A leucine on a helical face of this RHIM domain-containing protein from Micromonosporaceae forms the hub of the site, a hydrophobic spot with charged and polar neighbours. The binder is a nanobody. All structures and binding changes here come from a prediction model, with nothing measured at the bench.

Target: MGVELIVAALAAGASAGITGTASQAITDTYGLLKQLIKRRFAGREQAREALEGEETEPGVWQTRIGDDLRQSGAADDGQILAAARELLALADPRTAATFNISGTVHGAVGQFYEQVSFDQRTQTSEPRPPQDPAAH

Starting nanobody: QVQLQESGGGLVQAGGSLRLSCAASGSVSDMLLVGWYRQAPGKQRELVAHSLIGAPPGYADSVKGRFTISRDNAKNTVYLQMNSLKPEDTAVYYCNAFRKNSRGEFDEYWGQGTQVTVSS

In silico complex, binder last:
């Protein structure tokens, strides 16, 4: 779920960079997304190395880091999902629409996002609320 | 380098409004991703709203249509306008931001939090 969104976003960001079509927003959001994921990949050196690549195919990303995204909690991390969603919307709007549509299905009621995105953050492995976060 | 300080929290009746402010010290004009998180007692922290430079803002479904995030770069301040407040919005609200550093990486900053309490 979150894995599919993240790998689509990474592929879109890499594609925009390689084809020279990346705006400043795309370039910065791509870098930020990788950095957020890399922090979740502490201790996962092969996954961290794979993350440095520029893979334009979502399936390649999924093969290389899909399990790590799931196991590290990155796929349930609200910051990562927000960055991935925004990157995909900027770099590949057609694919971004597909994820919004996929999140709406349950009977005839229309909108059905997985509650794990923003409102069900209880599933994410997240750090405690910081008291003084600037020190890190 | 940068410190974030929230203000504007307090006690409010259900249906009321509050505007949270997150004032930054230092250089914040290039904060790429800013956001508001909240944490209720006994709950995990959750993302409420975010603003990425160059993109429309995003919101959690539970606050969509009621909360609005905005920025004032001239005042180095991020806002969260909270309307139609409900008791379930009771939480400590935290401002969060990412700023690109001279090495091309992003530094993450958090405020200390401000309490919002919505009485029924």
């Amino acid at each position: 779920m979150g894995v599919e969104l993240i790998v689509a976003a990474l592929a879109a960001g890499a594609s925009a960079g390689i084809t020279g079509t990346a705006s400043q927003a795309i370039t910065d959001t791509y870098g930020l997304l990788k950095q957020l994921i890399k922090r979740r990949f502490a201790g996962r050196e092969q996954a961290r190395e794979a993350l440095e690549g520029e893979e334009t195919e979502p399936g390649v990303w999924q093969t290389r880091i899909g399990d790590d995204l799931r196991q590290s909690g990155a796929a349930d991390d609200g910051q990562i999902l927000a960055a991935a969603r925004e990157l995909l919307a900027l770099a590949d709007p057609r694919t971004a629409a597909t994820f919004n549509i996929s999140g709406t299905v349950h009977g005839a009621v229309g909108q059905f996002y997985e509650q794990v995105s923003f409102d069900q953050r209880t599933q994410t492995s997240e750090p405690r609320p910081p008291q003084d976060p600037a020190a890190h | 380098q940068v410190q974030l300080q929230e203000s504007g929290g307090g006690l409010v009746q259900a249906g009321g409004s509050l505007r949270l402010s997150c004032a930054a010290s230092g250089s914040v004009s290039d904060m790429l991703l800013v956001g508001w998180y909240r944490q209720a007692p006994g709950k995990q922290r959750e993302l409420v709203a975010h603003s990425l430079i160059g993109a429309p803002p995003g919101y959690a479904d539970s606050v969509k249509g009621r909360f609005t995030i905005s920025r004032d770069n001239a005042k180095n301040t991020v806002y969260l306008q909270m309307n139609s407040l409900k008791p379930e919005d009771t939480a400590v609200y935290y401002c969060n931001a990412f700023r690109k550093n001279s090495r091309g990486e992003f530094d993450e900053y958090w405020g200390q939090g401000t309490q919002v309490t919505v009485s029924s």

Numbering runs sequentially along each chain, not by an antibody scheme. The hub is target Leu32, covered by the binder's own Leu32 and Leu33 from CDR1 and by Phe98 and Phe106 from CDR3. Binder Lys100 and Glu108 form salt bridges with target Asp28 and Arg39, while CDR2 rests against a second helix. Each step mutates the working design, meaning the best nanobody so far, and only improvements carry forward.

Step 1 is P56E+P57G in CDR2, where Pro56 grazes target Glu86 and Pro57 has no stable contact. The modelled interface improves greatly, and both mutations are kept. The pose shifts: Glu56 only brushes target Glu86 and Thr104, and Gly57 stays free, but binder Leu33 gains packing against target Ala82 and Ala83. Binder Tyr37 reaches target Gly78 while losing its hydrogen bond to Gln79. Removing two rigid prolines may let the loop settle better, though neither mutation can be credited alone.

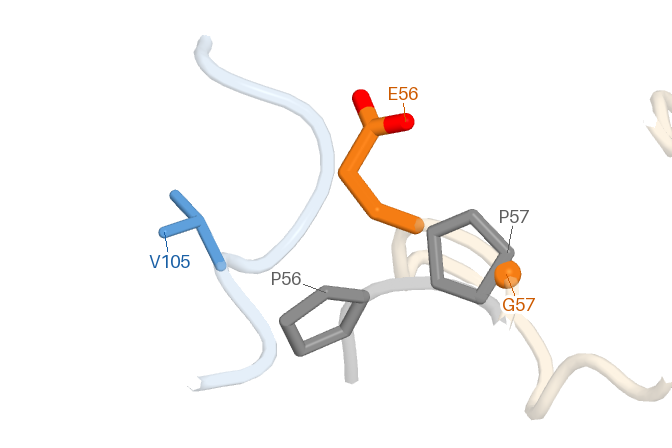
P56E+P57G near target Val105, with old side chains in gray, new ones in orange and the target in blue. Here and below, any dashes link polar atoms that lie close in one sampled model; some don't hold up in repeat predictions, and the text doesn't count them.

Step 2, A55R, replaces a CDR2 alanine that lightly touches target His106. The result is a better predicted binder and becomes the working design. In a new pose, Arg55 forms a salt bridge with target Glu86 and lies against Leu90. Arginine plausibly suits this spot because its charged tip meets the acid while its aliphatic stem can cover the leucine.

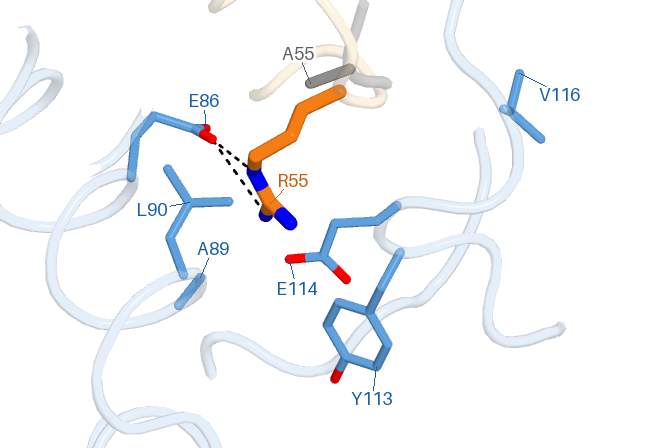
A55R with target Glu86, Ala89, Leu90 and Tyr113.

Step 3 is G57Q, at a glycine with no lasting target contact. It is predicted to be strongly deleterious. The nanobody docks differently, and Gln57 merely skims target Gly110 and Gln111. Those contacts explain little, so the loop may depend on glycine's backbone freedom.

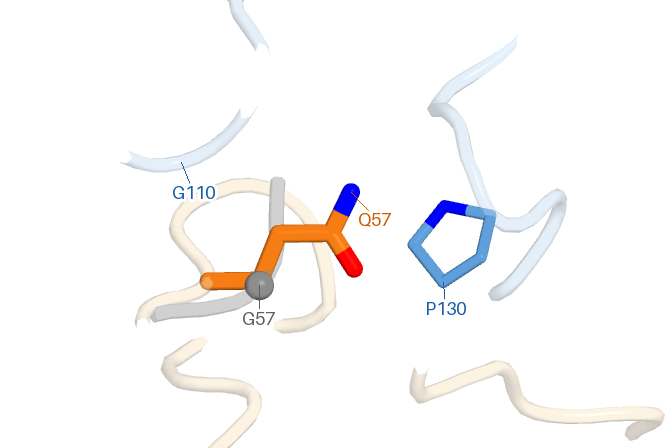
G57Q with target Gly110 and Pro130.

Step 4, L52Y, changes a CDR2 leucine nestled among target Thr29, Glu86 and Leu90. By the model, this variant is less likely to bind. Tyr52 keeps those partners and adds a hydrogen bond to Thr29, yet the pose changes. The ring may be too bulky to fit without moving the rest of the interface.

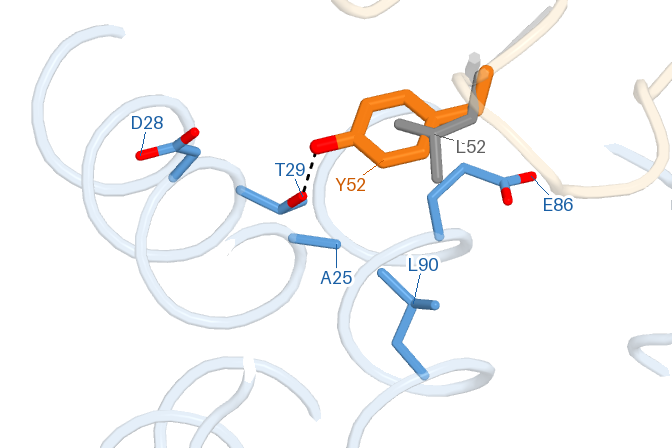
L52Y among target Thr29, Glu86 and Leu90.

Step 5 combines H50K+Y59F in CDR2. His50 sits against target Ala82 and hydrogen-bonds to Glu86, while Tyr59 has no regular partner. The modelled interface deteriorates sharply. In a different pose, Lys50 retains only Ala82, and Phe59 brushes target Val109 and Tyr113. Losing the Glu86 bond is a plausible cause, although the mutations are not separated. Notice that putting a lysine near an acid does not guarantee a salt bridge.

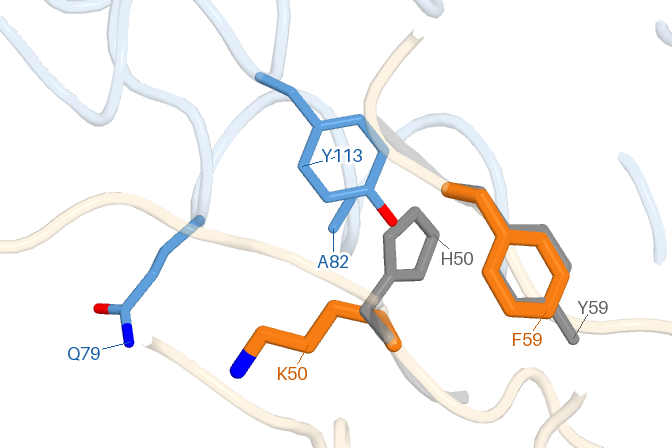
H50K+Y59F with target Gln79, Ala82 and Tyr113.

Step 6, R55I, swaps the arginine that pairs with target Glu86 and covers Leu90. It is predicted to impair binding severely. Ile55 hardly reaches Glu86, and as the pose shifts, binder Glu108 loses its hydrogen bond to target Gln79. A short hydrophobic side chain apparently cannot replace arginine's reach and charge.

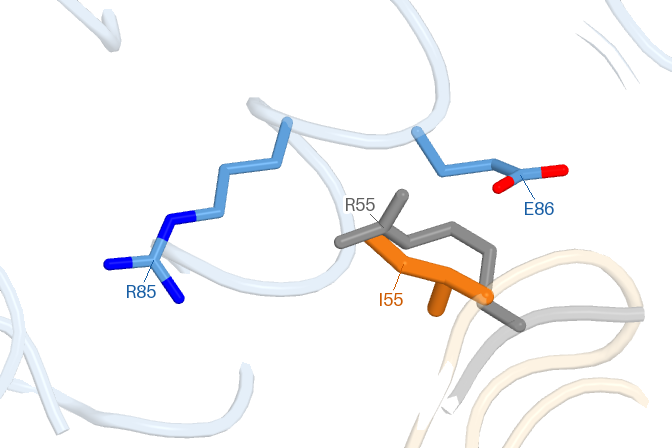
R55I beside target Arg85 and Glu86.

Step 7 is F106L in CDR3. Phe106 lies across target Asp28, Gly31, Leu32 and Gln35, with a backbone hydrogen bond to Gln35. The variant is a much poorer predicted binder. Leu106 keeps the Leu32 and Gln35 contacts in an altered pose but gives up Asp28 and Gly31. A glycine leaves a shallow hollow on a helix, which a flat ring probably fills better than leucine does.

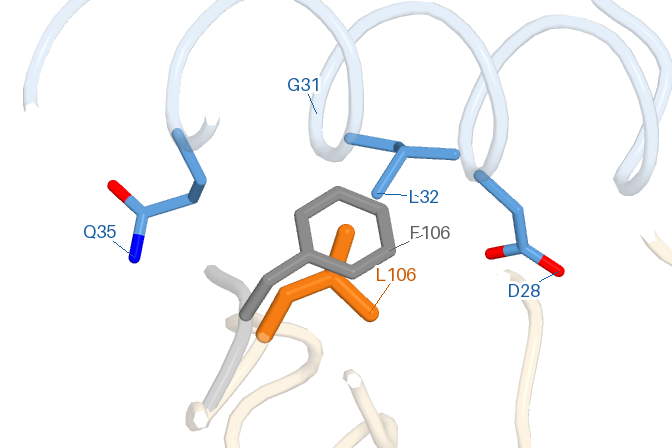
F106L against target Asp28, Gly31, Leu32 and Gln35.

Step 8, L33Y+G57L, changes a CDR1 leucine resting on target Leu32, along with the contact-free glycine. The model finds binding far less likely. The nanobody repositions, with Tyr33 on target Gln79 and Leu57 on Ala82. Either leaving the central leucine or restricting the CDR2 backbone could be responsible.

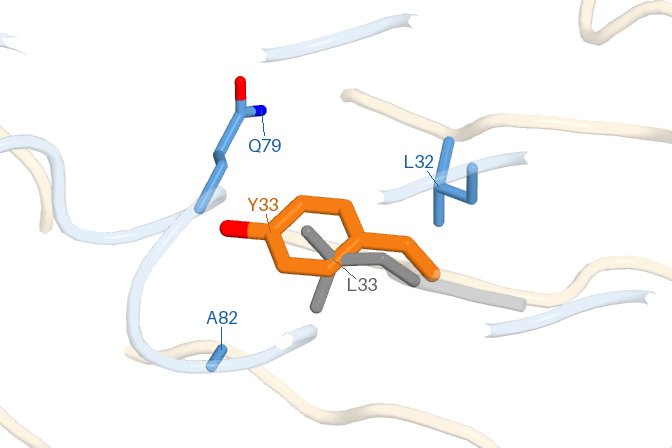
L33Y with target Leu32, Gln79 and Ala82.

Step 9 makes L33W+G57H, again replacing the leucine on target Leu32 and the unengaged glycine. The pair is predicted to be deleterious. In another pose, Trp33 meets target Gln79 and Ala82, and His57 finds no partner. As with tyrosine, the ring ends up away from the hub, though glycine's loss could also account for the outcome.

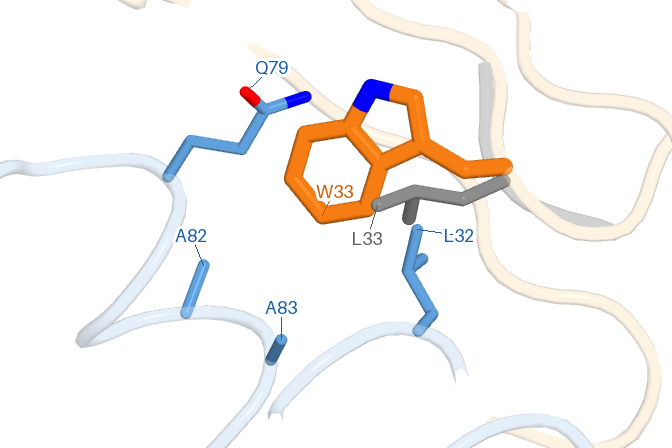
L33W with target Leu32, Gln79, Ala82 and Ala83.

Step 10 is V28I+G57A, in CDR1 and CDR2, where neither original residue consistently touches the target. The modelled interface deteriorates markedly. The pose changes, although Ile28 remains out of contact and Ala57 only grazes target Val109. The contacts offer no explanation, but an effect on loop shape would fit the other replacements of Gly57.

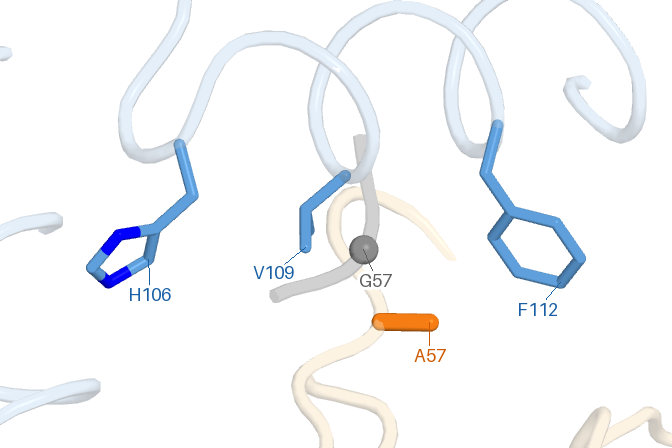
G57A near target His106, Val109 and Phe112.

Step 11, L33S+R55S, replaces the leucine on target Leu32 and the arginine on target Glu86 and Leu90. This gives a poorer predicted binder. Docked differently, Ser33 still touches Leu32 and hydrogen-bonds to target Gln79, while Ser55 scarcely meets Glu86. The missing salt bridge may outweigh the new bond.

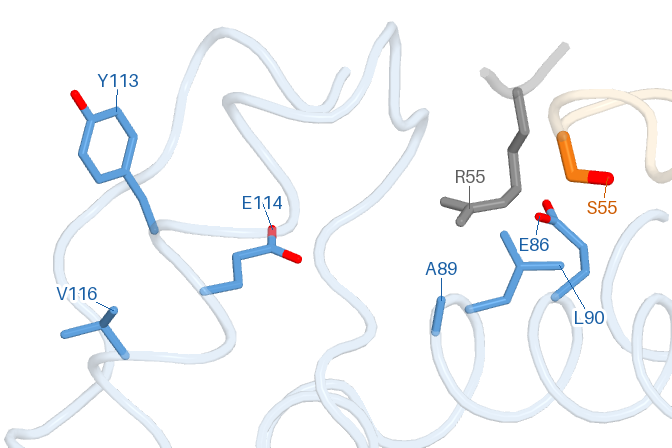
R55S with target Glu86, Ala89 and Leu90.

Step 12 is L32W+K100Y. Binder Leu32 contacts target Asp28 and Leu32, and Lys100 forms a salt bridge with that same aspartate. The combination is predicted to impair binding greatly. The model cannot place this variant reliably, so its contacts are unknown. Crowding by two large rings and loss of the charge pair are both reasonable suspects.

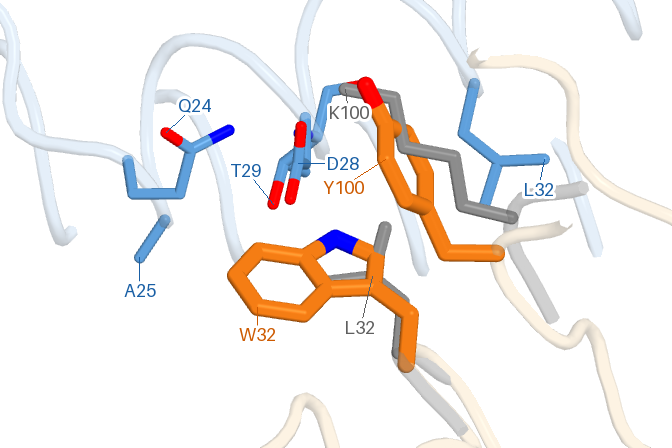
L32W+K100Y laid onto the working design's pose, near target Asp28, Thr29 and Leu32.

Step 13, L52V+Y59M, alters the leucine among target Thr29, Glu86 and Leu90, plus the partnerless Tyr59. It is predicted to be neutral, so the working design stands. Val52 loses Thr29, but in a shifted pose Met59 makes a backbone hydrogen bond with target Arg85. Binder His50 also bonds to Arg85, and binder Leu33 and Leu47 gain contact with target Ala82. Gains and losses may simply cancel.

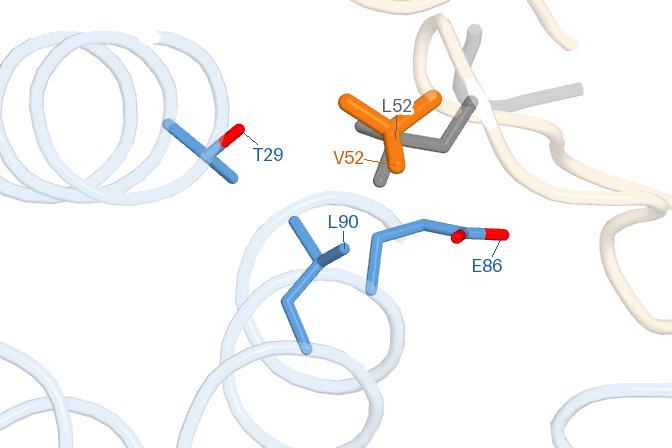
L52V among target Thr29, Glu86 and Leu90.

Step 14 is R55Y+E108Q. Arg55 engages target Glu86 and Leu90, while Glu108 in CDR3 pairs with target Arg39 and hydrogen-bonds to Gln79. By the model, the variant is much less likely to bind. The pose shifts, with Tyr55 still on Leu90 and Gln108 still bonded to Gln79, but both salt bridges vanish. This suggests that the uncharged contacts alone are insufficient.

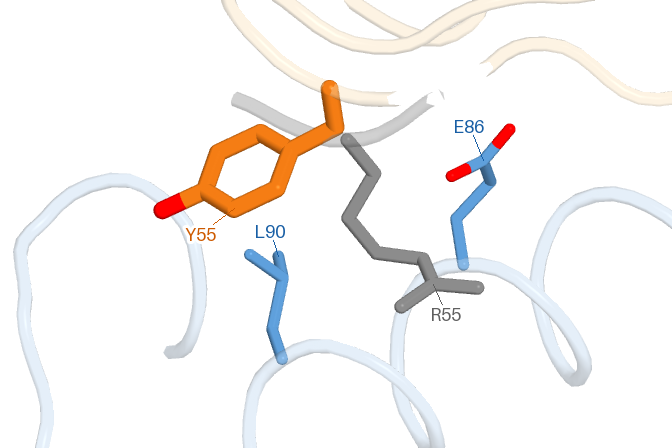
R55Y beside target Glu86 and Leu90.

Step 15, G58H+F106T, changes a CDR2 glycine without stable contacts and the ring spanning target Asp28, Gly31, Leu32 and Gln35. The prediction is strongly deleterious. In the resulting new pose, His58 has no partner and Thr106 touches only target Leu32. The shrunken footprint echoes F106L, though His58 may contribute.

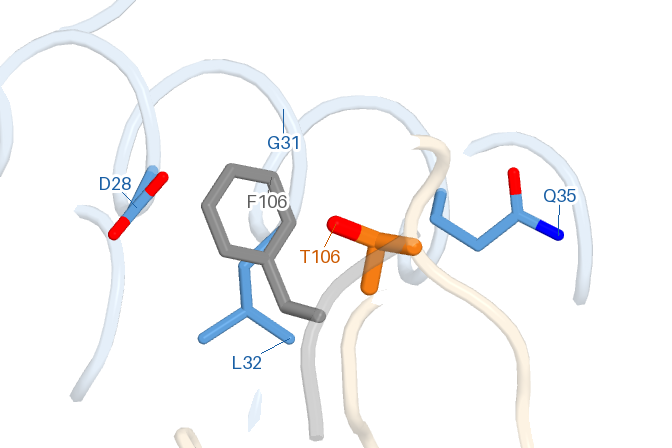
F106T against target Asp28, Gly31, Leu32 and Gln35.

Step 16 is L52I+E56A. Leu52 contacts target Thr29, Glu86 and Leu90, and in the working design Glu56 rests on target loop residues Val105 and His106. The variant is a far poorer predicted binder. It docks differently, with Ile52 on target Ala83 and Glu86 and Ala56 just brushing Phe112. Altered branching at 52, lost loop contact at 56, or both could be the cause.

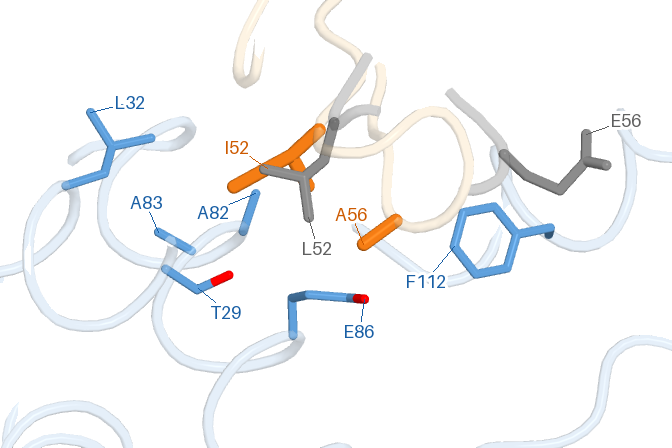
L52I+E56A with target Thr29, Ala83, Glu86 and Phe112.

Step 17, Y59S+F106N, replaces the unengaged tyrosine and the phenylalanine lying over target Gly31 and its neighbours. The modelled interface deteriorates. In a changed pose, Ser59 grazes target Phe112, while Asn106 touches target Leu32 and adds a hydrogen bond to Gln35 alongside the backbone one. That bond seems not to repay the lost aromatic packing.

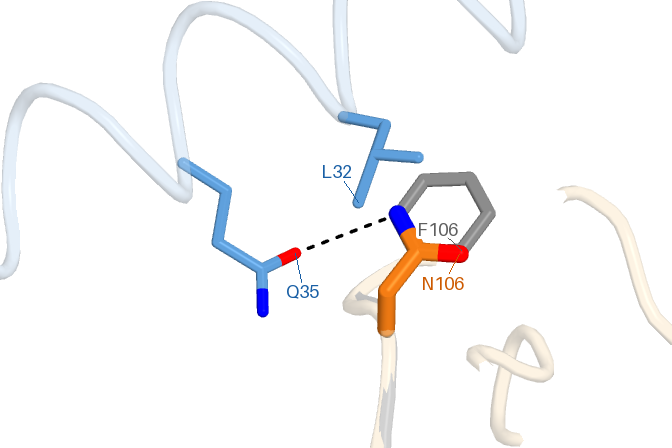
F106N with target Leu32 and Gln35.

Step 18 is Y59H+F106E, at the same free tyrosine and the ring covering target Asp28, Gly31, Leu32 and Gln35. It is predicted to impair binding severely. His59 skims target Gln111, Phe112 and Tyr113. Glu106 keeps Leu32 and Gln35 but brings its negative charge close to Asp28, and binder Lys100 loses its packing there as the pose shifts. Repulsion probably compounds the loss of the ring.

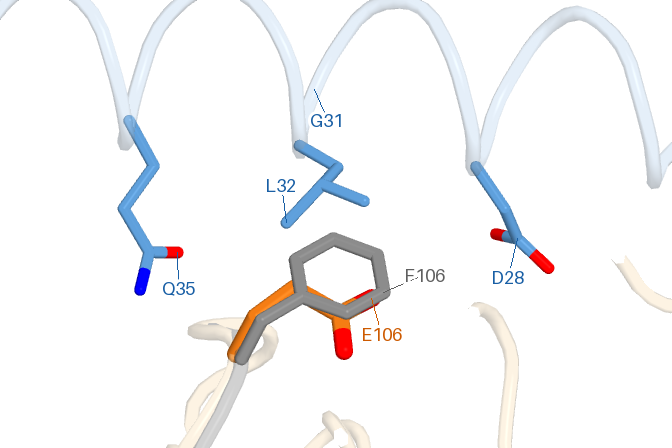
F106E against target Asp28, Gly31, Leu32 and Gln35.

The best design overall is the one from step 2, carrying A55R+P56E+P57G. It is a far better predicted binder than the start, with a confidently modelled interface.

Final nanobody: QVQLQESGGGLVQAGGSLRLSCAASGSVSDMLLVGWYRQAPGKQRELVAHSLIGREGGYADSVKGRFTISRDNAKNTVYLQMNSLKPEDTAVYYCNAFRKNSRGEFDEYWGQGTQVTVSS

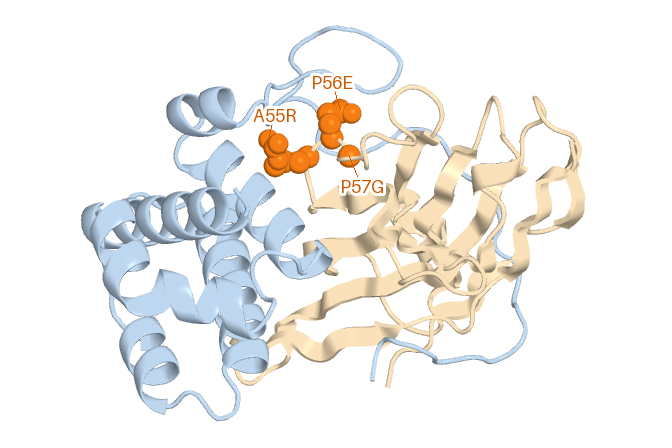
The final complex, with the target in pale blue, the binder in pale orange and the side chains changed by A55R+P56E+P57G as orange spheres.

For this target, the predictions favor a hydrophobic centre bordered by matched charges. Binder Leu32, Leu33 and Phe98 cover target Leu32, and Phe106 lays a flat ring over Gly31. Around them, binder Arg55, Lys100 and Glu108 pair with target Glu86, Asp28 and Arg39 respectively, while binder His50 and Asn96 hydrogen-bond to target Glu86 and Gln79. Single mutations give the clearest support for a long cationic side chain at 55, phenylalanine at 106, glycine at 57 and a modest aliphatic residue at 52. The other preferences rest on contacts or paired mutations. The predictions argue against bulky rings at 33 or 52, smaller or acidic residues at 106, giving up salt bridges, and adding a side chain at 57, even though that glycine makes no steady contact itself.